Interviewer: The target is UPF0102 protein SAMN04487830_10365, from Eubacteriales.

Target sequence: MNSRKQGNDFEKLAANFLKTQGMTILKLNFYCKMGEVDIIAKDEEYLVFVEVKYRKSSAKGSGFEAVNFNKMRKISRVADYYMFSHHYSGDTNVRFDVVVIEEGHLKHLKNAFEYIPVC

Starting minibinder: NEEEEELSAEERRRRRRKIRTLAQILGRADAMGKELSDDEVFEEFMKARGGVKISKEEFMKLLASAKSIAQEFIQAMREEEQ

Modelled complex:
Amino acid sequence: MNSRKQGNDFEKLAANFLKTQGMTILKLNFYCKMGEVDIIAKDEEYLVFVEVKYRKSSAKGSGFEAVNFNKMRKISRVADYYMFSHHYSGDTNVRFDVVVIEEGHLKHLKNAFEYIPVC
Amino acid sequence: NEEEEELSAEERRRRRRKIRTLAQILGRADAMGKELSDDEVFEEFMKARGGVKISKEEFMKLLASAKSIAQEFIQAMREEEQ
């Protein structure tokens, strides 16, 4: 119970931040057999899958490196499953974003990585 | 998939959208307890994608991919409801 509350606090913080940027939050902490994604949101015509990263230090300044290839692939599979199970059109525009939380600062990186096809 | 690596980013997105459409057709049929023939799936695909030009050979390749994906996702959905 309590450990989930702490994780939810970070995702809620990110979700509230995204709302201030005009996005609509559809799901927090979506889980399925294919994996998980922290936030599913809508930004204009885009269905957006968001990974939230917490960092204690900002020494590197490379938010793009916060999501490794295996994670990108899992999020891509979750996106496919979400769209399938929620009956999204095959023409749906999809985007993958990252929110980095570093020492009280939130940074929203739009289109942080591309869809990774299943091999 | 070597074929997908040789396609442009735009072509890969179009192919993905076609496969997604086919998977949706298969998923809807499964939810209704229906089993569609390949020809029936083609008819539904053409209704959904009006004006799309596609060879039978290309269609069958996309359908094979969509069947694999739909089977996996349908099974996952069933397991989540238990």

Designer: Every structure and binding outcome here is computed, not measured.

Interviewer: Take binder mutations R16→K, R17→H and E80→D. R16 rests against the target's Y115, R17 meets its G90, D91 and N93, and E80 hydrogen-bonds to its Y81. Is this predicted to hurt or help binding?

Designer: It hurts badly. H17 bonds to the target's G90 backbone but loses D91 and N93, while the binder's D80 keeps its bond to Y81 without the packing. Shorter side chains may lack the reach.

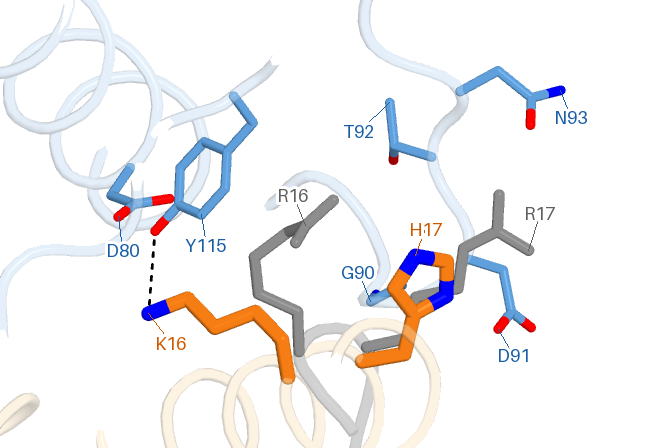
R17→H and R16→K near the target's G90, D91, N93 and Y115, with old side chains gray, new ones orange and target residues blue. Each close-up shows one of several predicted models, with close polar atoms joined by dashes; the text goes by what most predictions agree on, which may be fewer bonds.

Interviewer: In helix 3, F73 and M77 both touch the target's Y81 and F84, and F73 also reaches M34 and D80. Is the F73→V, M77→Y design expected to bind worse?

Designer: No, about equally, so the starting design stays. V73 loses the target's M34 and Y77 loses F84, but both still meet Y81. Staying nonpolar may be enough at 73.

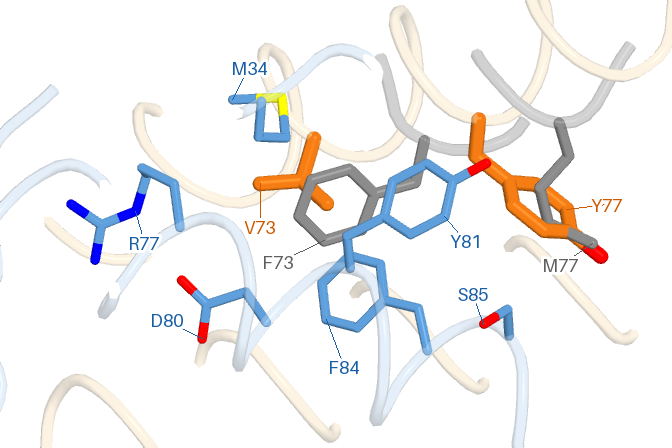
F73→V and M77→Y beside the target's M34, Y81 and F84.

Interviewer: Q24, in helix 1, hydrogen-bonds to the target's backbone at M83 and Y88, and E80 lies against its Y81. What is the predicted net effect of Q24→E with E80→K?

Designer: A large loss. E24 only grazes the target's loop, and K80 trades Y81 for the Y31 backbone. Glutamate lacks glutamine's hydrogen-bond donor, which could explain the missing bonds, though the charge reversal at 80 may also contribute.

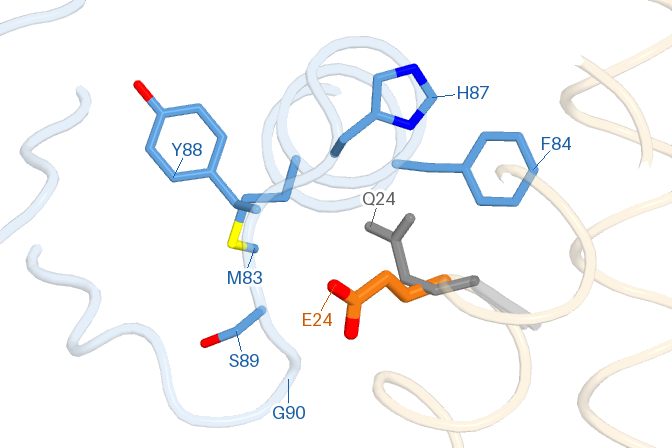
Q24→E by the target's M83, H87 and Y88.

Interviewer: Consider R17→D, R20→L and A70→M. R17 bonds to the target's N93, R20 bonds to its G90 backbone and touches M83, and A70 skims F84. Do they help or hurt in the model?

Designer: They hurt greatly. L20 and M70 pack against the target's F84, but the hydrogen bonds from 17 and 20 vanish, as do the salt bridges from R49 and E72. The target's acidic D91 plausibly repels an aspartate at 17.

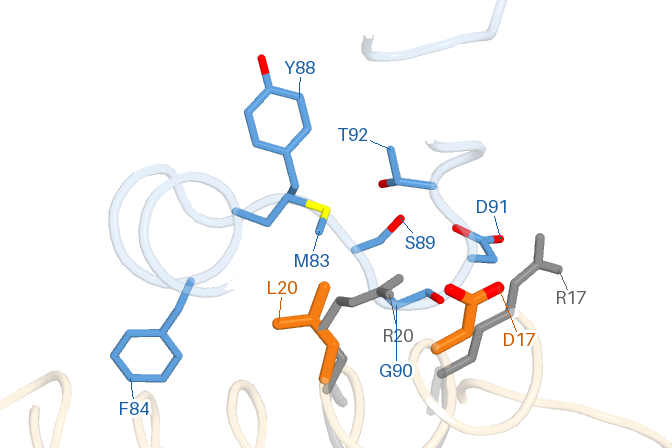
R20→L and R17→D near the target's M83, G90 and D91.

Interviewer: Now R16→K, A70→Q and F73→W. R16 meets the target's Y115, A70 sits near its F84, and F73 lies among M34, D80, Y81 and F84. Is predicted binding worse?

Designer: Yes, far worse. No reliable placement emerges, so contacts cannot explain it. Enlarging both 70 and 73 might crowd the target's F84.

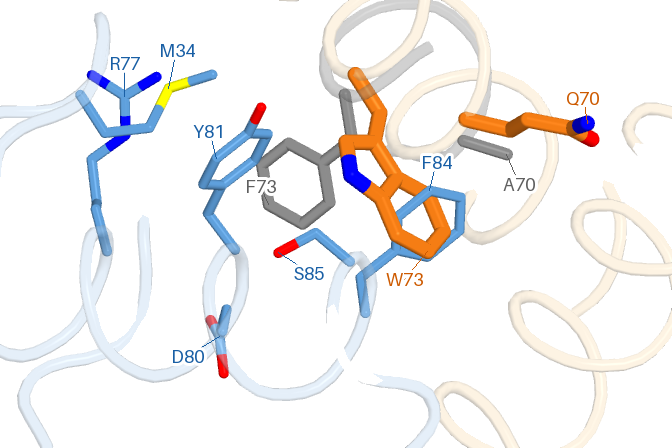
F73→W and A70→Q laid onto the earlier pose, near the target's Y81 and F84.

Interviewer: What is the computed net effect of Q24→F and E80→Q, replacing the residues that bond to the target's M83 and Y88 backbone and its Y81?

Designer: A plain loss. Q80 still bonds to the target's Y81. F24 contacts M83, F84, S89 and G90, but its ring cannot make the backbone hydrogen bonds, and R17 loses N93. Nonpolar contact seems a poor substitute here.

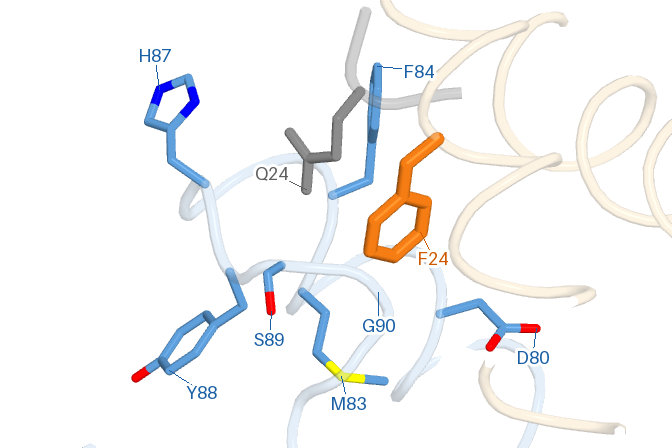
Q24→F against the target's M83, F84, S89 and G90.

Interviewer: Next come R16→W, R17→T and M77→W. The arginines reach the target's Y115 and its G90 to N93 loop, while M77 touches Y81, F84 and S85. Should we expect help or harm?

Designer: Severe harm. W16 gains the target's D80, P117 and V118, but T17 loses N93 and W77 merely brushes Y81. Those losses may outweigh the added contact.

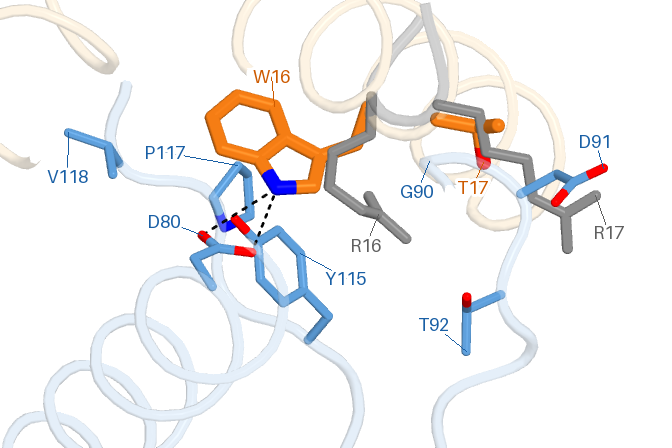
R16→W and R17→T near the target's D80, D91 and Y115.

Interviewer: Binder R49 forms a salt bridge with the target's D91, E72 forms one with its R77, and A70 is near its F84. Is R49→E, A70→D, E72→G predicted to bind worse?

Designer: Yes, much worse, with no dependable pose to inspect. Possibly E49 repels the target's D91, and glycine both removes a charge pair and loosens helix 3.

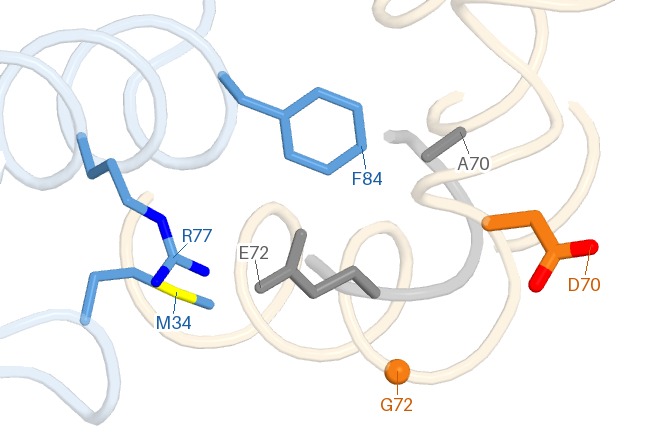
E72→G and A70→D laid onto the earlier pose, by the target's M34, R77 and F84.

Interviewer: S68 has no lasting target contact, and M77 lies against the target's Y81, F84 and S85. What net effect is modelled for S68→I with M77→Q?

Designer: A net gain, making this the best design so far, with both mutations carried forward. I68 and its neighbor I69 now meet the target's V118, and Q77 keeps Y81 and F84, though E72 loses its salt bridge. The new hydrophobic patch is a likely reason, but neither mutation appears alone.

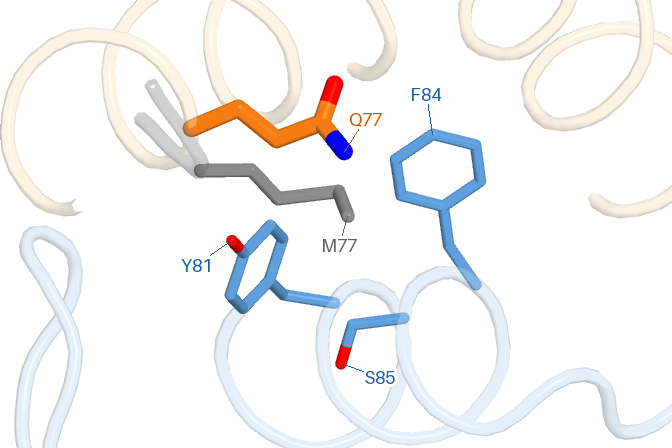
M77→Q beside the target's Y81, F84 and S85.

Interviewer: In that design, R20 pairs with the target's D80 and bonds to its G90 backbone, R49 pairs with D91, and Q75 touches K33. Do R20→V, R49→Y and Q75→R help or hurt predicted binding?

Designer: They hurt. Both salt bridges disappear, R75 brings positive charge close to the target's K33, and the binder shifts, taking I68 off V118. Poorer charge matching probably contributes.

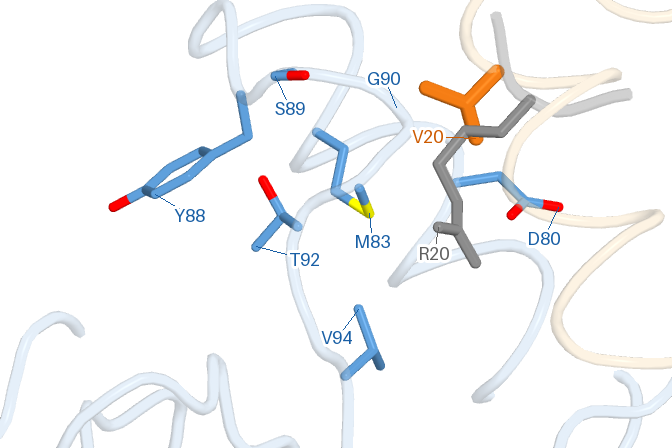
R20→V near the target's D80, M83 and G90.

Interviewer: R17, R20 and Q24 hydrogen-bond to the target's loop from Y88 to N93. With R17→S, R20→L and Q24→Y, is binding expected to be worse than in the best design so far?

Designer: Yes, by a wide margin. S17 bonds to the target's D91, but L20 has only nonpolar contact with D80 and M83, and Y24 hardly reaches F84. Losing the bonds to the loop's backbone is a likely cost.

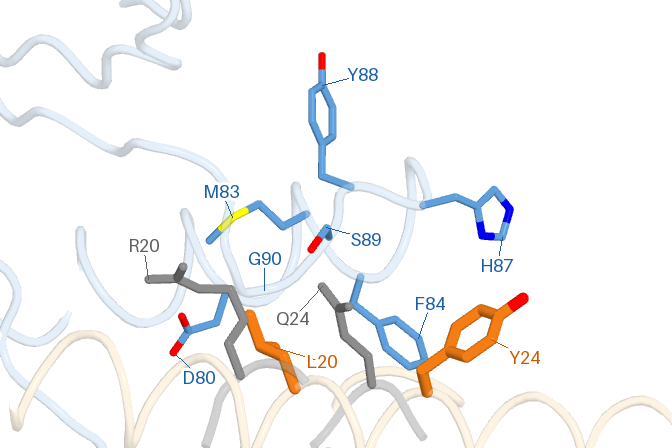
Q24→Y and R20→L by the target's D80, M83 and F84.

Interviewer: Q24 bonds to the target's Y88 and G90 backbone, G27 sits just off its F84, and E79 pairs with its K33. What is the predicted net effect of Q24→R, G27→F and E79→Q?

Designer: A large loss, with no trustworthy placement to show why. A ring where glycine stood might collide with the target's F84, and glutamine's bonding at 24 is given up again.

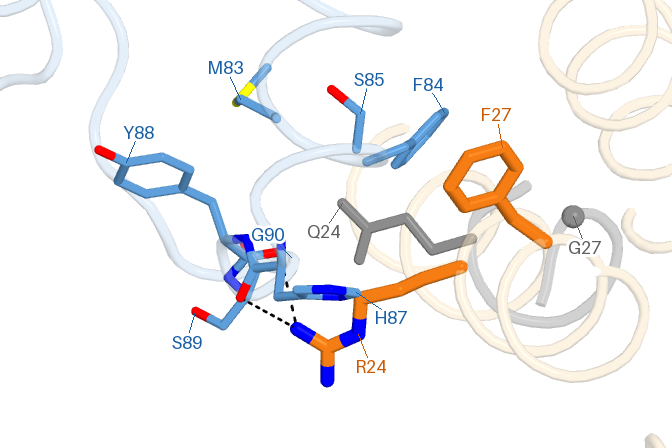
Q24→R and G27→F near the target's F84, Y88 and G90.

Interviewer: Take R17→K, R20→Q and E79→W. R17 bonds to the target's N93, while R20 and E79 form salt bridges with its D80 and K33. Help or hurt, in the prediction?

Designer: They help, and all three join the best design so far. K17 preserves the arginine's contacts. Q20 bonds to the target's D80 backbone and still touches M83 and G90, W79 lies against C32 and K33, and R16 gains T92 and V94. Retained hydrogen bonding and broader packing may outweigh the lost salt bridges, but no single mutation can claim the credit.

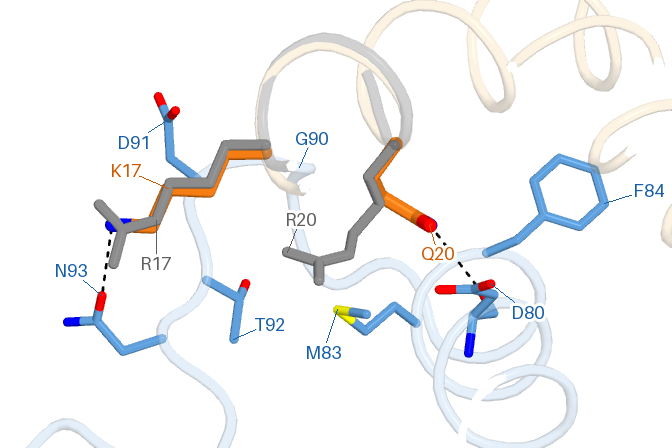
R20→Q and R17→K by the target's D80, M83, G90 and N93.

Interviewer: Binder R13 now pairs with the target's E114, and E72 touches its M34. Is the R13→K, E72→D design predicted to bind worse?

Designer: No, about the same, and it isn't carried forward. D72 still meets the target's M34, while K13 has no stable partner. The salt bridge to E114 looks dispensable.

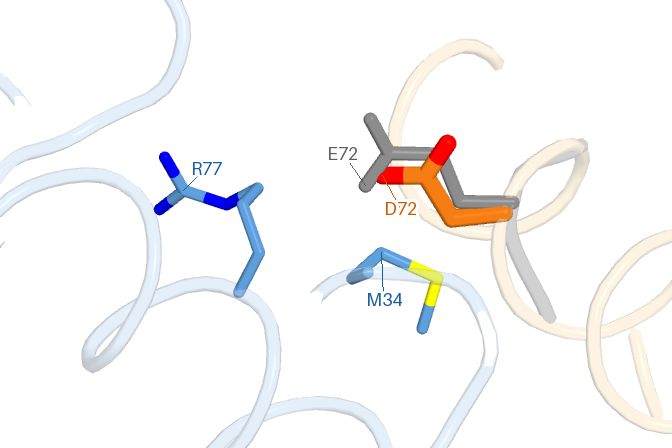
E72→D near the target's M34 and R77.

Interviewer: What net effect is computed for R13→G and Q77→N, given that R13 reaches the target's E114 and Q77 rests on its Y81 and F84?

Designer: A heavy loss. N77 hydrogen-bonds to the target's Y81 but leaves F84, I68 leaves V118, and Q20 loses its backbone bond. Since lysine at 13 also lacks the salt bridge, likelier causes are glycine destabilizing helix 1 or asparagine being too short.

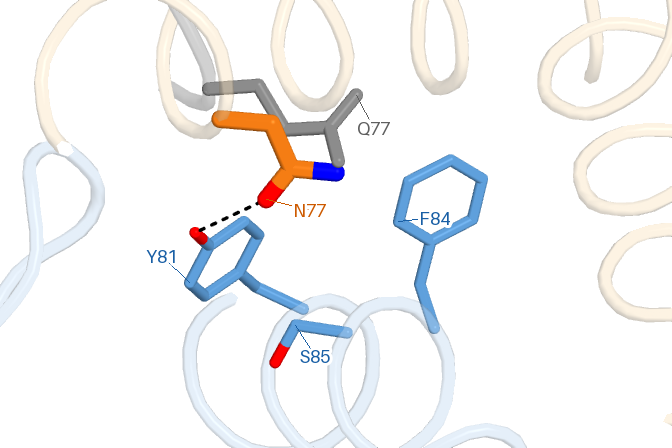
Q77→N beside the target's Y81, F84 and S85.

Interviewer: Q20 bonds to the target's D80 backbone, and R28 leans on its F84. Are Q20→Y and R28→T expected to help or hurt?

Designer: They hurt a great deal. Y20 bonds to the target's backbone at M83, F84 and Y88 instead of D80, T28 scarcely touches F84, and K17 loses G90. With tyrosine so well connected, the contacts don't readily explain the size of the drop.

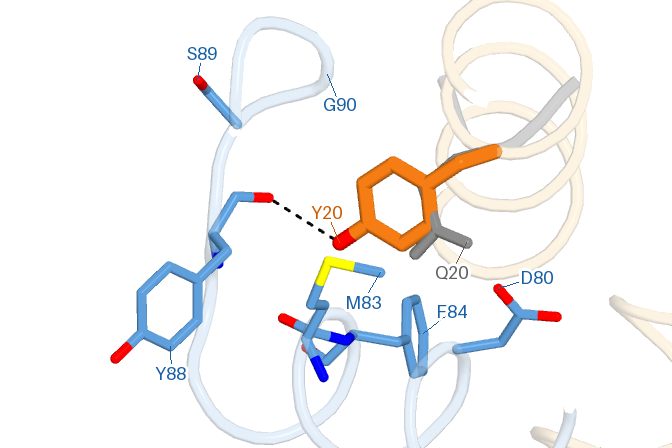
Q20→Y among the target's M83, F84, Y88 and G90.

Interviewer: Which design is best overall?

Designer: The one combining R17→K, R20→Q, S68→I, M77→Q and E79→W. It is predicted to bind far better than the start, with a confidently modelled interface.

Final sequence: NEEEEELSAEERRRRRKKIQTLAQILGRADAMGKELSDDEVFEEFMKARGGVKISKEEFMKLLASAKIIAQEFIQAQRWEEQ

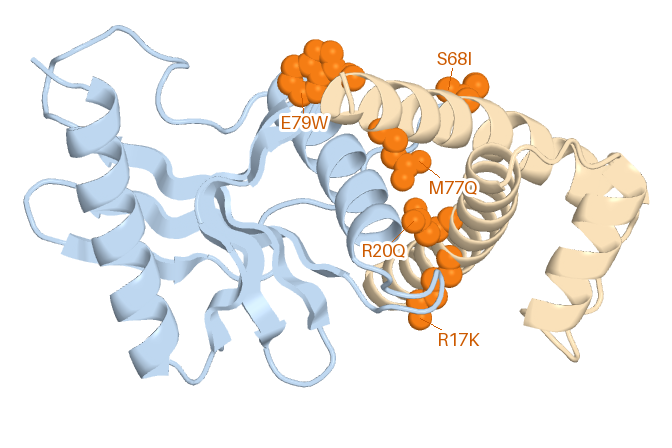
The whole final complex, with the target pale blue, the binder pale orange and side chains that differ from the start as orange spheres.

Interviewer: What does this target want from a binder?

Designer: The predictions favor hydrogen bonding from helix 1 and packing from helix 3, though the mutations come in groups, so each preference is an inference. In helix 1, they favor arginine at 16, a long positive side chain at 17 for the target's D91 and N93, and glutamines at 20 and 24 for its backbone. In the binder's loop, R49 pairs with the target's D91.

In helix 3, they favor isoleucines at 68 and 69 against the target's V118, a nonpolar residue at 73 and glutamine at 77 over its Y81 and F84, tryptophan at 79 by C32 and K33, and glutamate at 80 for Y81.

They disfavor hydrophobic or aromatic residues at 20, replacing Q24, short side chains at 17, enlarging A70, tryptophan or asparagine at 77, new glycines in the helices, and like charges facing the target's D91 or K33.